# Shaping a nanobody against an archaeal RidA protein

The target is a RidA family protein from Euryarchaeota, possibly a single domain of it. The site is a surface of helices and neighboring loops, rich in charged and polar side chains.

Target sequence: MKKVLKTTNAPAPVGPYAQGVVAGDFVFVSGQIPVMKTGELVLNDIEKATDVVLDNIEAILKEENLSLQDIIKSEVYLKDLGNFEKFNKIYEKRFSFDIKPSRVTVEVSKLPKNSDIEISCIAYKNKK

Starting nanobody: EVQLVESGGGVVQPGGSLRLSCAASGFNFYSYWMSWVRQAPGKGPEWVSSISSGGSLTLYADSVKGRFTISRDNSKNTLYLQMNSLRPEDTALYYCAKEASPKRGAFDYSSQGTLVTVSS

Structure prediction before any mutation:
Amino acid sequence: MKKVLKTTNAPAPVGPYAQGVVAGDFVFVSGQIPVMKTGELVLNDIEKATDVVLDNIEAILKEENLSLQDIIKSEVYLKDLGNFEKFNKIYEKRFSFDIKPSRVTVEVSKLPKNSDIEISCIAYKNKK
Amino acid sequence: EVQLVESGGGVVQPGGSLRLSCAASGFNFYSYWMSWVRQAPGKGPEWVSSISSGGSLTLYADSVKGRFTISRDNSKNTLYLQMNSLRPEDTALYYCAKEASPKRGAFDYSSQGTLVTVSS
């Protein structure tokens, strides 16, 4: 069974996609860019941008009573790998768990809205 | 052990301001949404405001929008509530809470909270 996730606590989709999709025990979160709920786009501040992206992901996961701790895979897209150490400083603090997600990080030529970072992820629902 | 210690309450006149603080320890503060909850005399708990783990999303009850500002300093493990334009109906015991889900109203039972009294 597939279920669409929707929250007003993260930016609304601006195209033909859901914020997230639940399929069995897995939650797929669409790529988030550093747009705040207010509509403000964070540019040229990769540390703040990383926090905004992770906050958007967290808000979507909360619709399933999940948190960043439940992420098993993160896919990180940076406009400039020169930002890797600053990005990673925030990421490391936000993922300070015993089991961290698997991760890919790559440089891309362009991201939506000329963003500096985009992250998508897969989370796993731990049955209680 | 999770510990949340509120401070900054007091007695103010209507229209006044106070800044509440909540010192957190015993958990990874940066991993959790935080909230302020208040309880007026003779009433049940009322959610006031929440802030996301990274601080980029702030949410407010309609009764406090435009007057209260929630913030956090993750380097100091501290949550704040700036309360402006205070009214007598804001009189309550204020608690901070660690949230673990999208359902508002979940909160940690602090030993004391901090009392805010707004009266002439």

Every structure and outcome here is computed, and none has been measured. Residues are numbered sequentially along each chain, without an antibody numbering scheme. Substitutions are always in the binder, and each candidate is built on and compared with the running best, initially the starting nanobody.

## S52N + L57Q

Does S52N + L57Q reduce affinity for the target?

Result: Yes, predicted affinity falls sharply. Binder S52 hydrogen-bonds to target D55, and binder L57 rests against target N9 and K37. The candidate cannot be placed reliably, so its contacts are unknown. Asparagine may crowd the aspartate, or glutamine may replace leucine's packing poorly. The starting design stays.

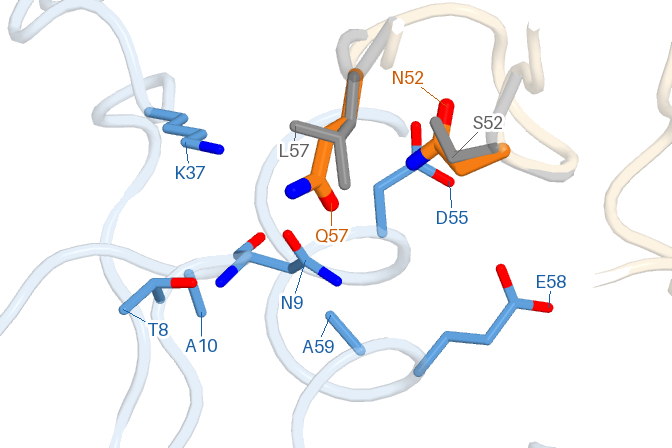
S52N + L57Q laid onto the earlier pose near target N9, K37 and D55, with old side chains gray, new ones orange and target residues blue. These views use one predicted model apiece and draw its polar contacts as dashes; the text follows the consensus of the predictions, so the two can differ.

## G55Y

After G55Y, does binding go down?

Result: Yes, predicted binding goes down. The binder's backbone hydrogen-bonds to target D55 with either residue, so the contacts do not explain the loss. Perhaps this turn prefers a shape that glycine adopts more easily. Glycine is retained.

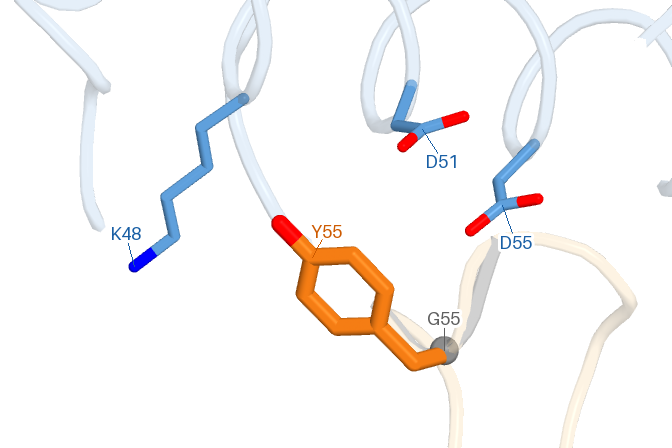
G55Y with target K48, D51 and D55.

## L57I + A100F

In which direction does L57I + A100F push binding?

Result: Nowhere much; modelled binding stays put. Isoleucine keeps leucine's contact with target N9 and trades target K37 for D55. Binder position 100 has no lasting contact as either alanine or phenylalanine, so the larger side chain finds no new partner. The pair is set aside.

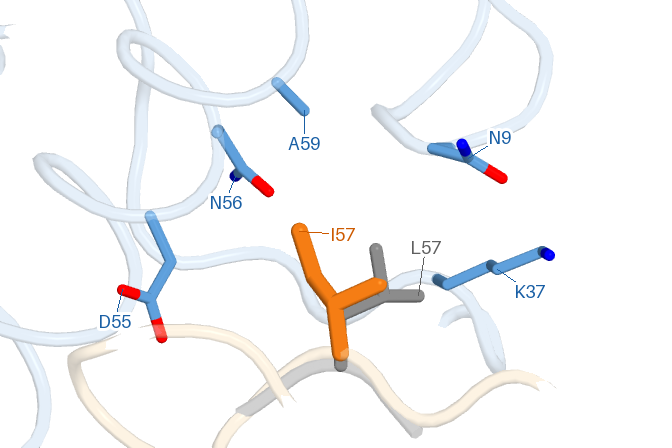
L57I with target N9, K37 and D55.

## S31H

Would S31H count as an affinity-maturing substitution?

Result: Yes, it is predicted to mature affinity. Serine lies against target F97; histidine keeps that contact and adds a hydrogen bond to target S96. Its ring offers both a flat face and polar nitrogens, which plausibly suits a loop with adjacent aromatic and hydroxyl groups. S31H joins the running best.

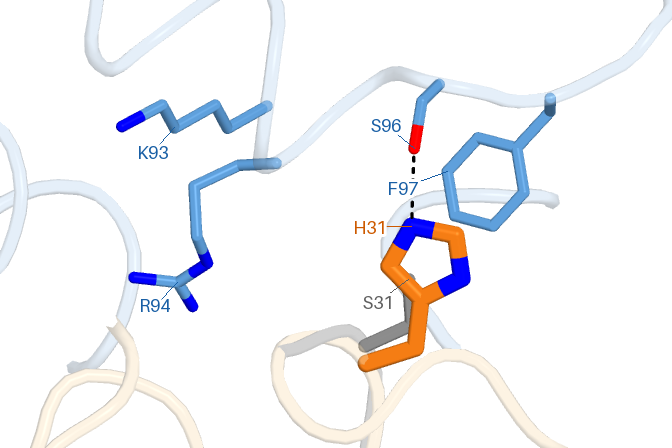
S31H with target K93, R94, S96 and F97.

## G54L

Can you tell whether G54L affects binding?

Result: It seems to: predicted binding weakens greatly. Binder G54 hydrogen-bonds through its backbone to target D55, and with leucine no dependable complex emerges. A bulky side chain probably crowds this close approach or distorts the turn. Glycine stays.

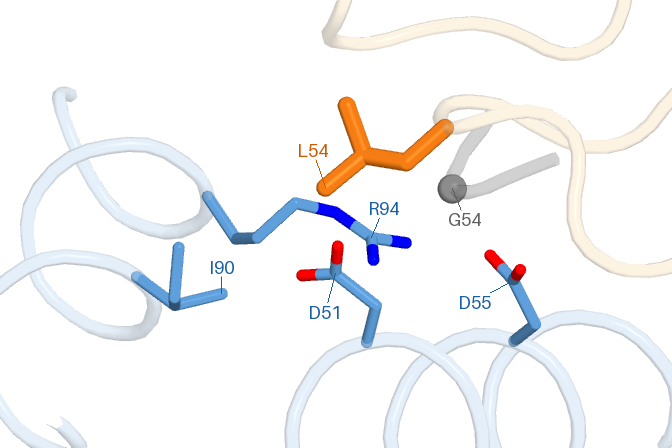
G54L with target D51, D55, I90 and R94.

## L57I + P102G

Does L57I + P102G lower affinity?

Result: No, computed affinity rises. Isoleucine again exchanges target K37 for D55 while keeping N9, and binder L59 now also meets target N9. Proline sits against target N65 and L66, whereas glycine only grazes those residues and S67.

Removing proline's rigid ring may let the binder's loop settle more comfortably. The earlier level result with L57I + A100F hints that P102G matters, but neither substitution is tested alone. Both are carried forward.

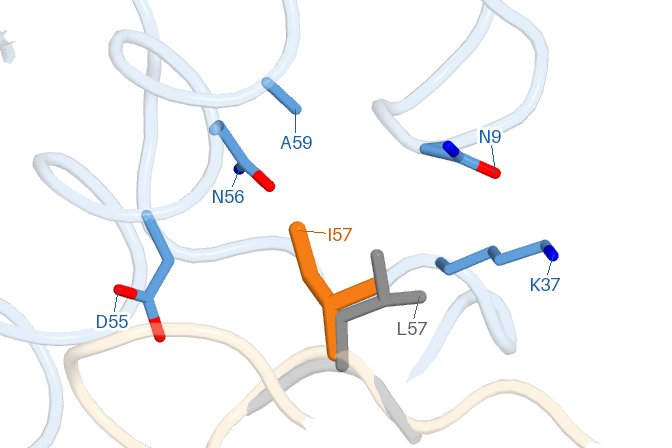
L57I with target N9, K37, D55 and A59.

## K103R

Once K103R is made, does binding drop?

Result: No, it is predicted to stay about level. Lysine and arginine both merely brush target K62 and N65, so one positive side chain seems as serviceable as the other. Binder R104 gains packing against target K62 without evident benefit. The running best is unchanged.

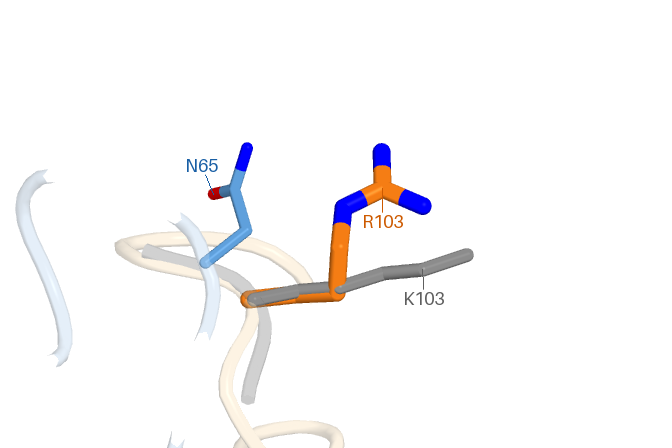
K103R beside target N65.

## S52K + L59I + E99S + R104H

Which way does S52K + L59I + E99S + R104H move binding?

Result: Steeply downward, in the prediction. In the running best, binder S52 hydrogen-bonds to target D55 and binder L59 touches target N9. Binder E99 and R104 form salt bridges with target K62 and E63, respectively, and the arginine's backbone bonds to target N65.

The candidate has no trustworthy placement. Lysine may be too long for position 52 despite its complementary charge, and serine and histidine are unlikely to preserve the salt bridges. The blame cannot be divided, and none is kept.

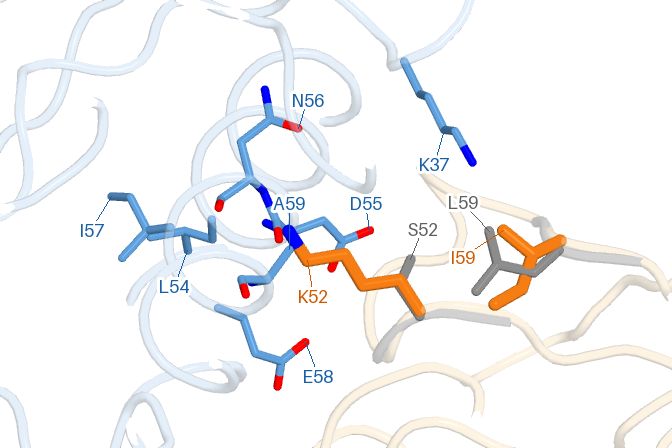
S52K + L59I laid onto the earlier pose near target K37, D55 and E58.

## K103R + R104K

Does K103R + R104K mature affinity?

Result: No, expected affinity stays roughly flat. Binder position 103 still only skims target K62 and N65. Lysine at 104 preserves the salt bridge with target E63, though the backbone bond to target N65 disappears. Either positive residue appears able to pair with the glutamate. This candidate is not adopted.

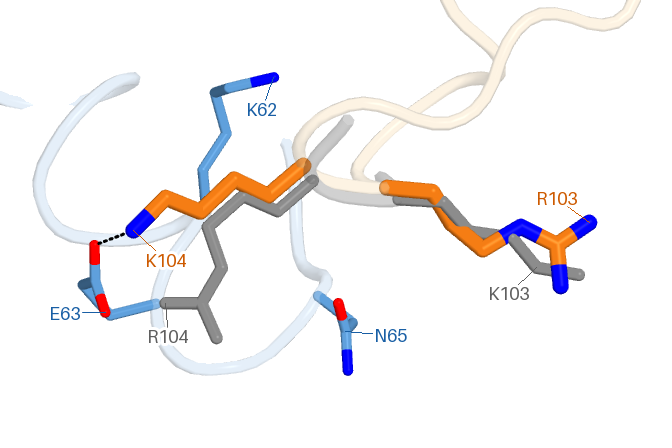
K103R + R104K with target K62, E63 and N65.

## K103R + R104K + G105R + A106E

Does K103R + R104K + G105R + A106E affect how the nanobody binds?

Result: It seems to: modelled binding improves. Binder position 103 goes from glancing contact to a backbone hydrogen bond with target K62 and packing against target N65. Binder K104 keeps the salt bridge to target E63, loses the backbone bond to target N65 and leans on target K62.

Binder positions 105 and 106 make no stable target contact before or after. Yet the first two substitutions alone change little, so adding G105R + A106E makes the difference, perhaps by reshaping the loop. All four enter the running best.

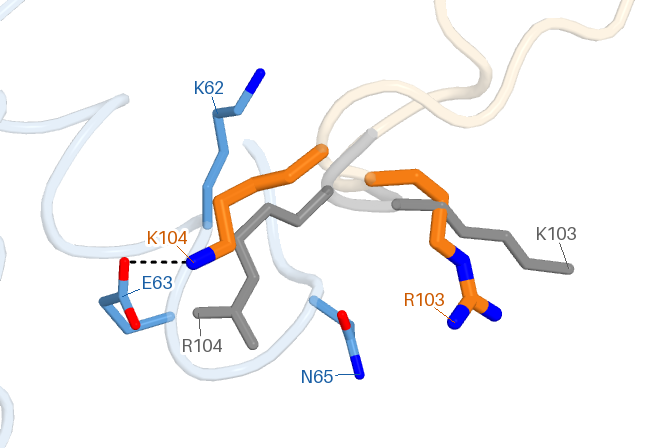
The K103R + R104K portion of this candidate, with target K62, E63 and N65.

## S52A

Does S52A cost the binder affinity?

Result: No, predicted affinity is about steady. Alanine gives up serine's hydrogen bond to target D55 but still sits against it. Small size may matter more here than the hydroxyl, which would also fit the poor candidates containing asparagine or lysine, although those carry other substitutions. Serine remains.

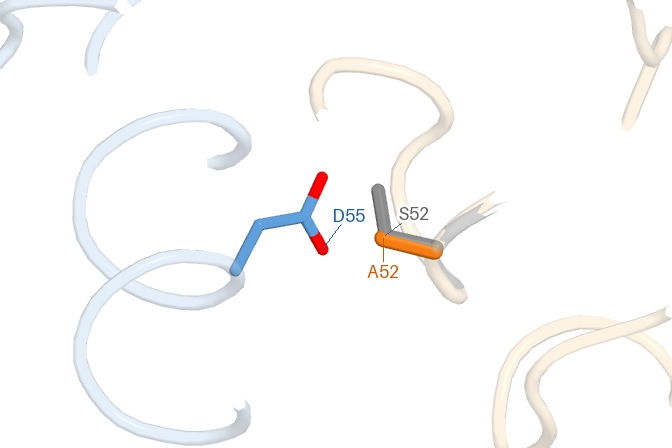
S52A beside target D55.

## Y30R + H31K

After Y30R + H31K, does binding decline?

Result: Yes, computed binding declines. Tyrosine hydrogen-bonds to target D51 and lies against target D51, K93 and R94. Arginine makes a salt bridge with the aspartate and keeps the other two contacts, but brings positive charge close to target K93.

In the running best, binder H31 bonds to target S96 and the backbone of target K93. Lysine bonds only to the backbone of target S96, while still touching target F97. Binder S56 also loses its packing against target D55. Added positive charge probably suits this partly basic patch poorly, and the pair is dropped.

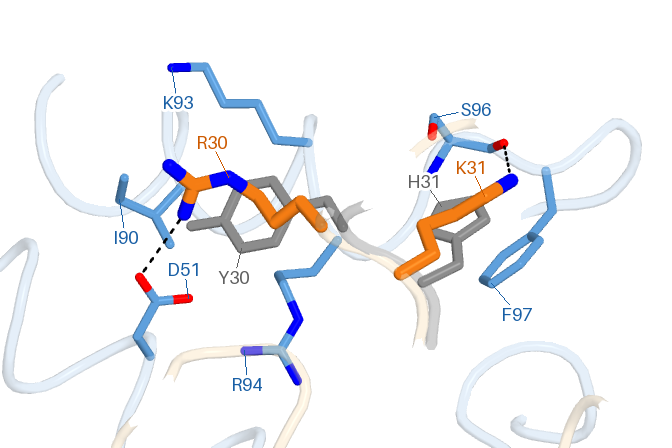
Y30R + H31K with target D51, K93, R94, S96 and F97.

## R103K

In which direction does R103K shift binding?

Result: Neither; predicted binding holds about level. Packing against target N65 is lost, but the backbone hydrogen bond to target K62 survives. This position seems to work mainly through its backbone. Arginine stays in the running best.

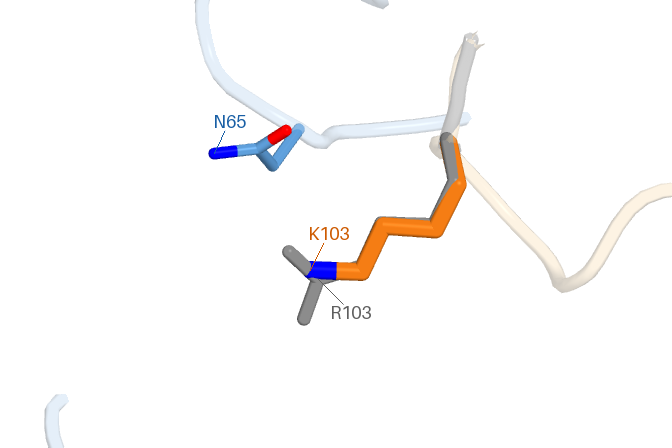
R103K beside target N65.

## E99D + K104L

Would you call E99D + K104L affinity-maturing?

Result: No, it erodes predicted affinity. Aspartate, one carbon shorter than glutamate, scarcely reaches target K62, and leucine loses lysine's contacts with target K62 and E63. Both salt bridges are gone.

Binder S101 also loses its hydrogen bond to target S67, and binder R103 its backbone bond to target K62 and packing with target N65. New packing of binder W33 against target E58 evidently does not compensate. Reach and charge may both matter, and neither substitution is kept.

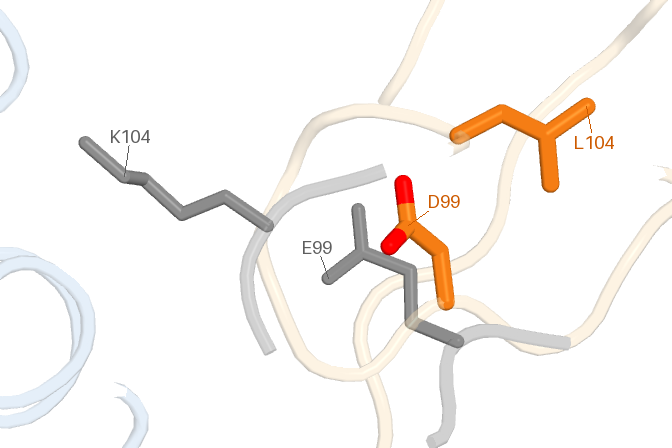
E99D + K104L with the old binder laid onto the new pose and no target residue near enough to draw.

## S53F + G102A

Can you say whether S53F + G102A changes binding?

Result: It appears to: modelled binding becomes far weaker. Binder S53 hydrogen-bonds to target E58, while binder G102 lightly touches target K62 and N65 through S67. The candidate finds no convincing docked arrangement. Phenylalanine removes a hydroxyl and adds considerable bulk, a likely problem, though alanine could also restrict its loop. Both are discarded.

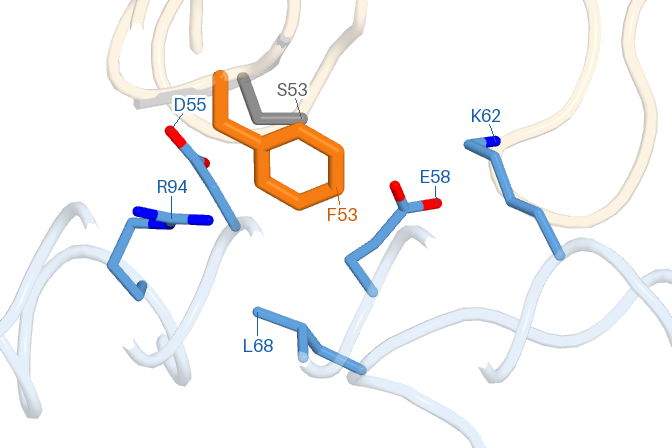
S53F with target D55, E58, K62 and R94.

## I57L + G102P + K104R + F107Y

Does I57L + G102P + K104R + F107Y reduce affinity?

Result: Yes, predicted affinity drops a long way. Leucine keeps target N9 and returns from target D55 to K37. Proline gains a backbone bond to target K62, but binder R104 loses lysine's hold on target K62 and E63. Binder position 107 has no consistent contact either way.

Binder L59 leaves target N9, and binder S101 and R103 lose their hydrogen bonds to target S67 and K62. Since arginine at 104 reaches target E63 in earlier designs, a changed loop shape is a plausible cause, though no substitution is isolated. The running best stands.

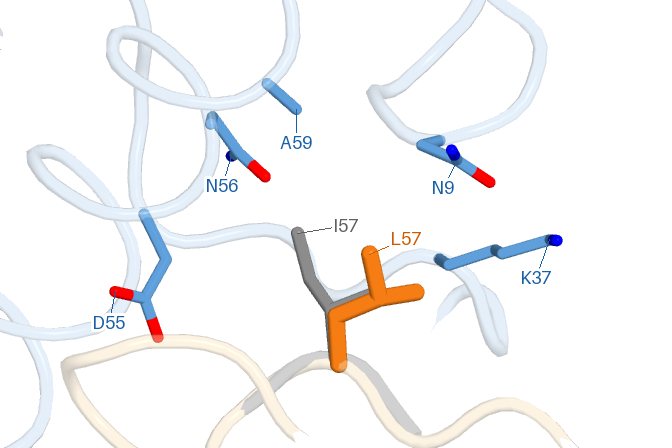
I57L with target N9, K37 and D55.

## What this target wants

The best design overall carries S31H + L57I + P102G + K103R + R104K + G105R + A106E. It is predicted to bind far better than the starting nanobody, with a confidently modelled interface.

Final sequence: EVQLVESGGGVVQPGGSLRLSCAASGFNFYHYWMSWVRQAPGKGPEWVSSISSGGSITLYADSVKGRFTISRDNSKNTLYLQMNSLRPEDTALYYCAKEASGRKREFDYSSQGTLVTVSS

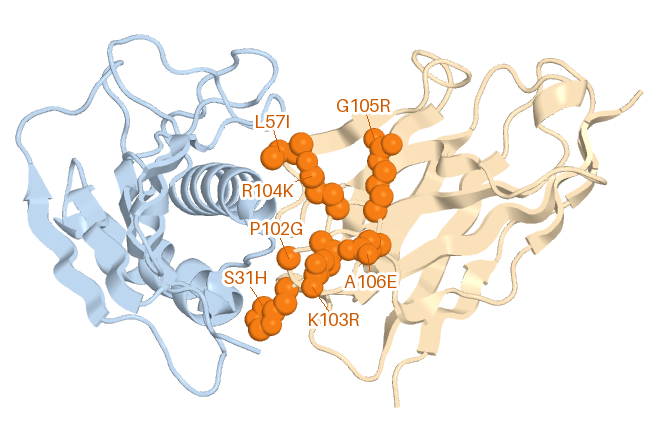
The whole final complex, with the target pale blue, the binder pale orange and side chains that differ from the start as orange spheres.

The predictions favor a compact turn around target D55: serine or alanine at binder position 52, glycines at 54 and 55, and the hydrogen-bonding serine at 56. Binder W33 and S53 bond to target E58, while binder I57 and L59 supply aliphatic packing against target N9.

Near target D51 and K93 through F97, they favor rings that both pack and hydrogen-bond, namely binder Y30 and H31, with binder N28 adding a bond to target S96. At target K62 and E63, they favor long, complementary charges: glutamate at binder position 99 and lysine, or in some settings arginine, at 104. Binder S101 and the backbone of R103 add hydrogen bonds. This loop fares best in designs with G102 and the R105 and E106 pair, although those residues hardly meet the target.

The predictions argue against bulk at binder positions 52 through 55, positive charges at 30 and 31 together, and shortening or neutralizing the salt-bridging pair. They also suggest caution about stiffening position 102, though that evidence comes only from combined substitutions.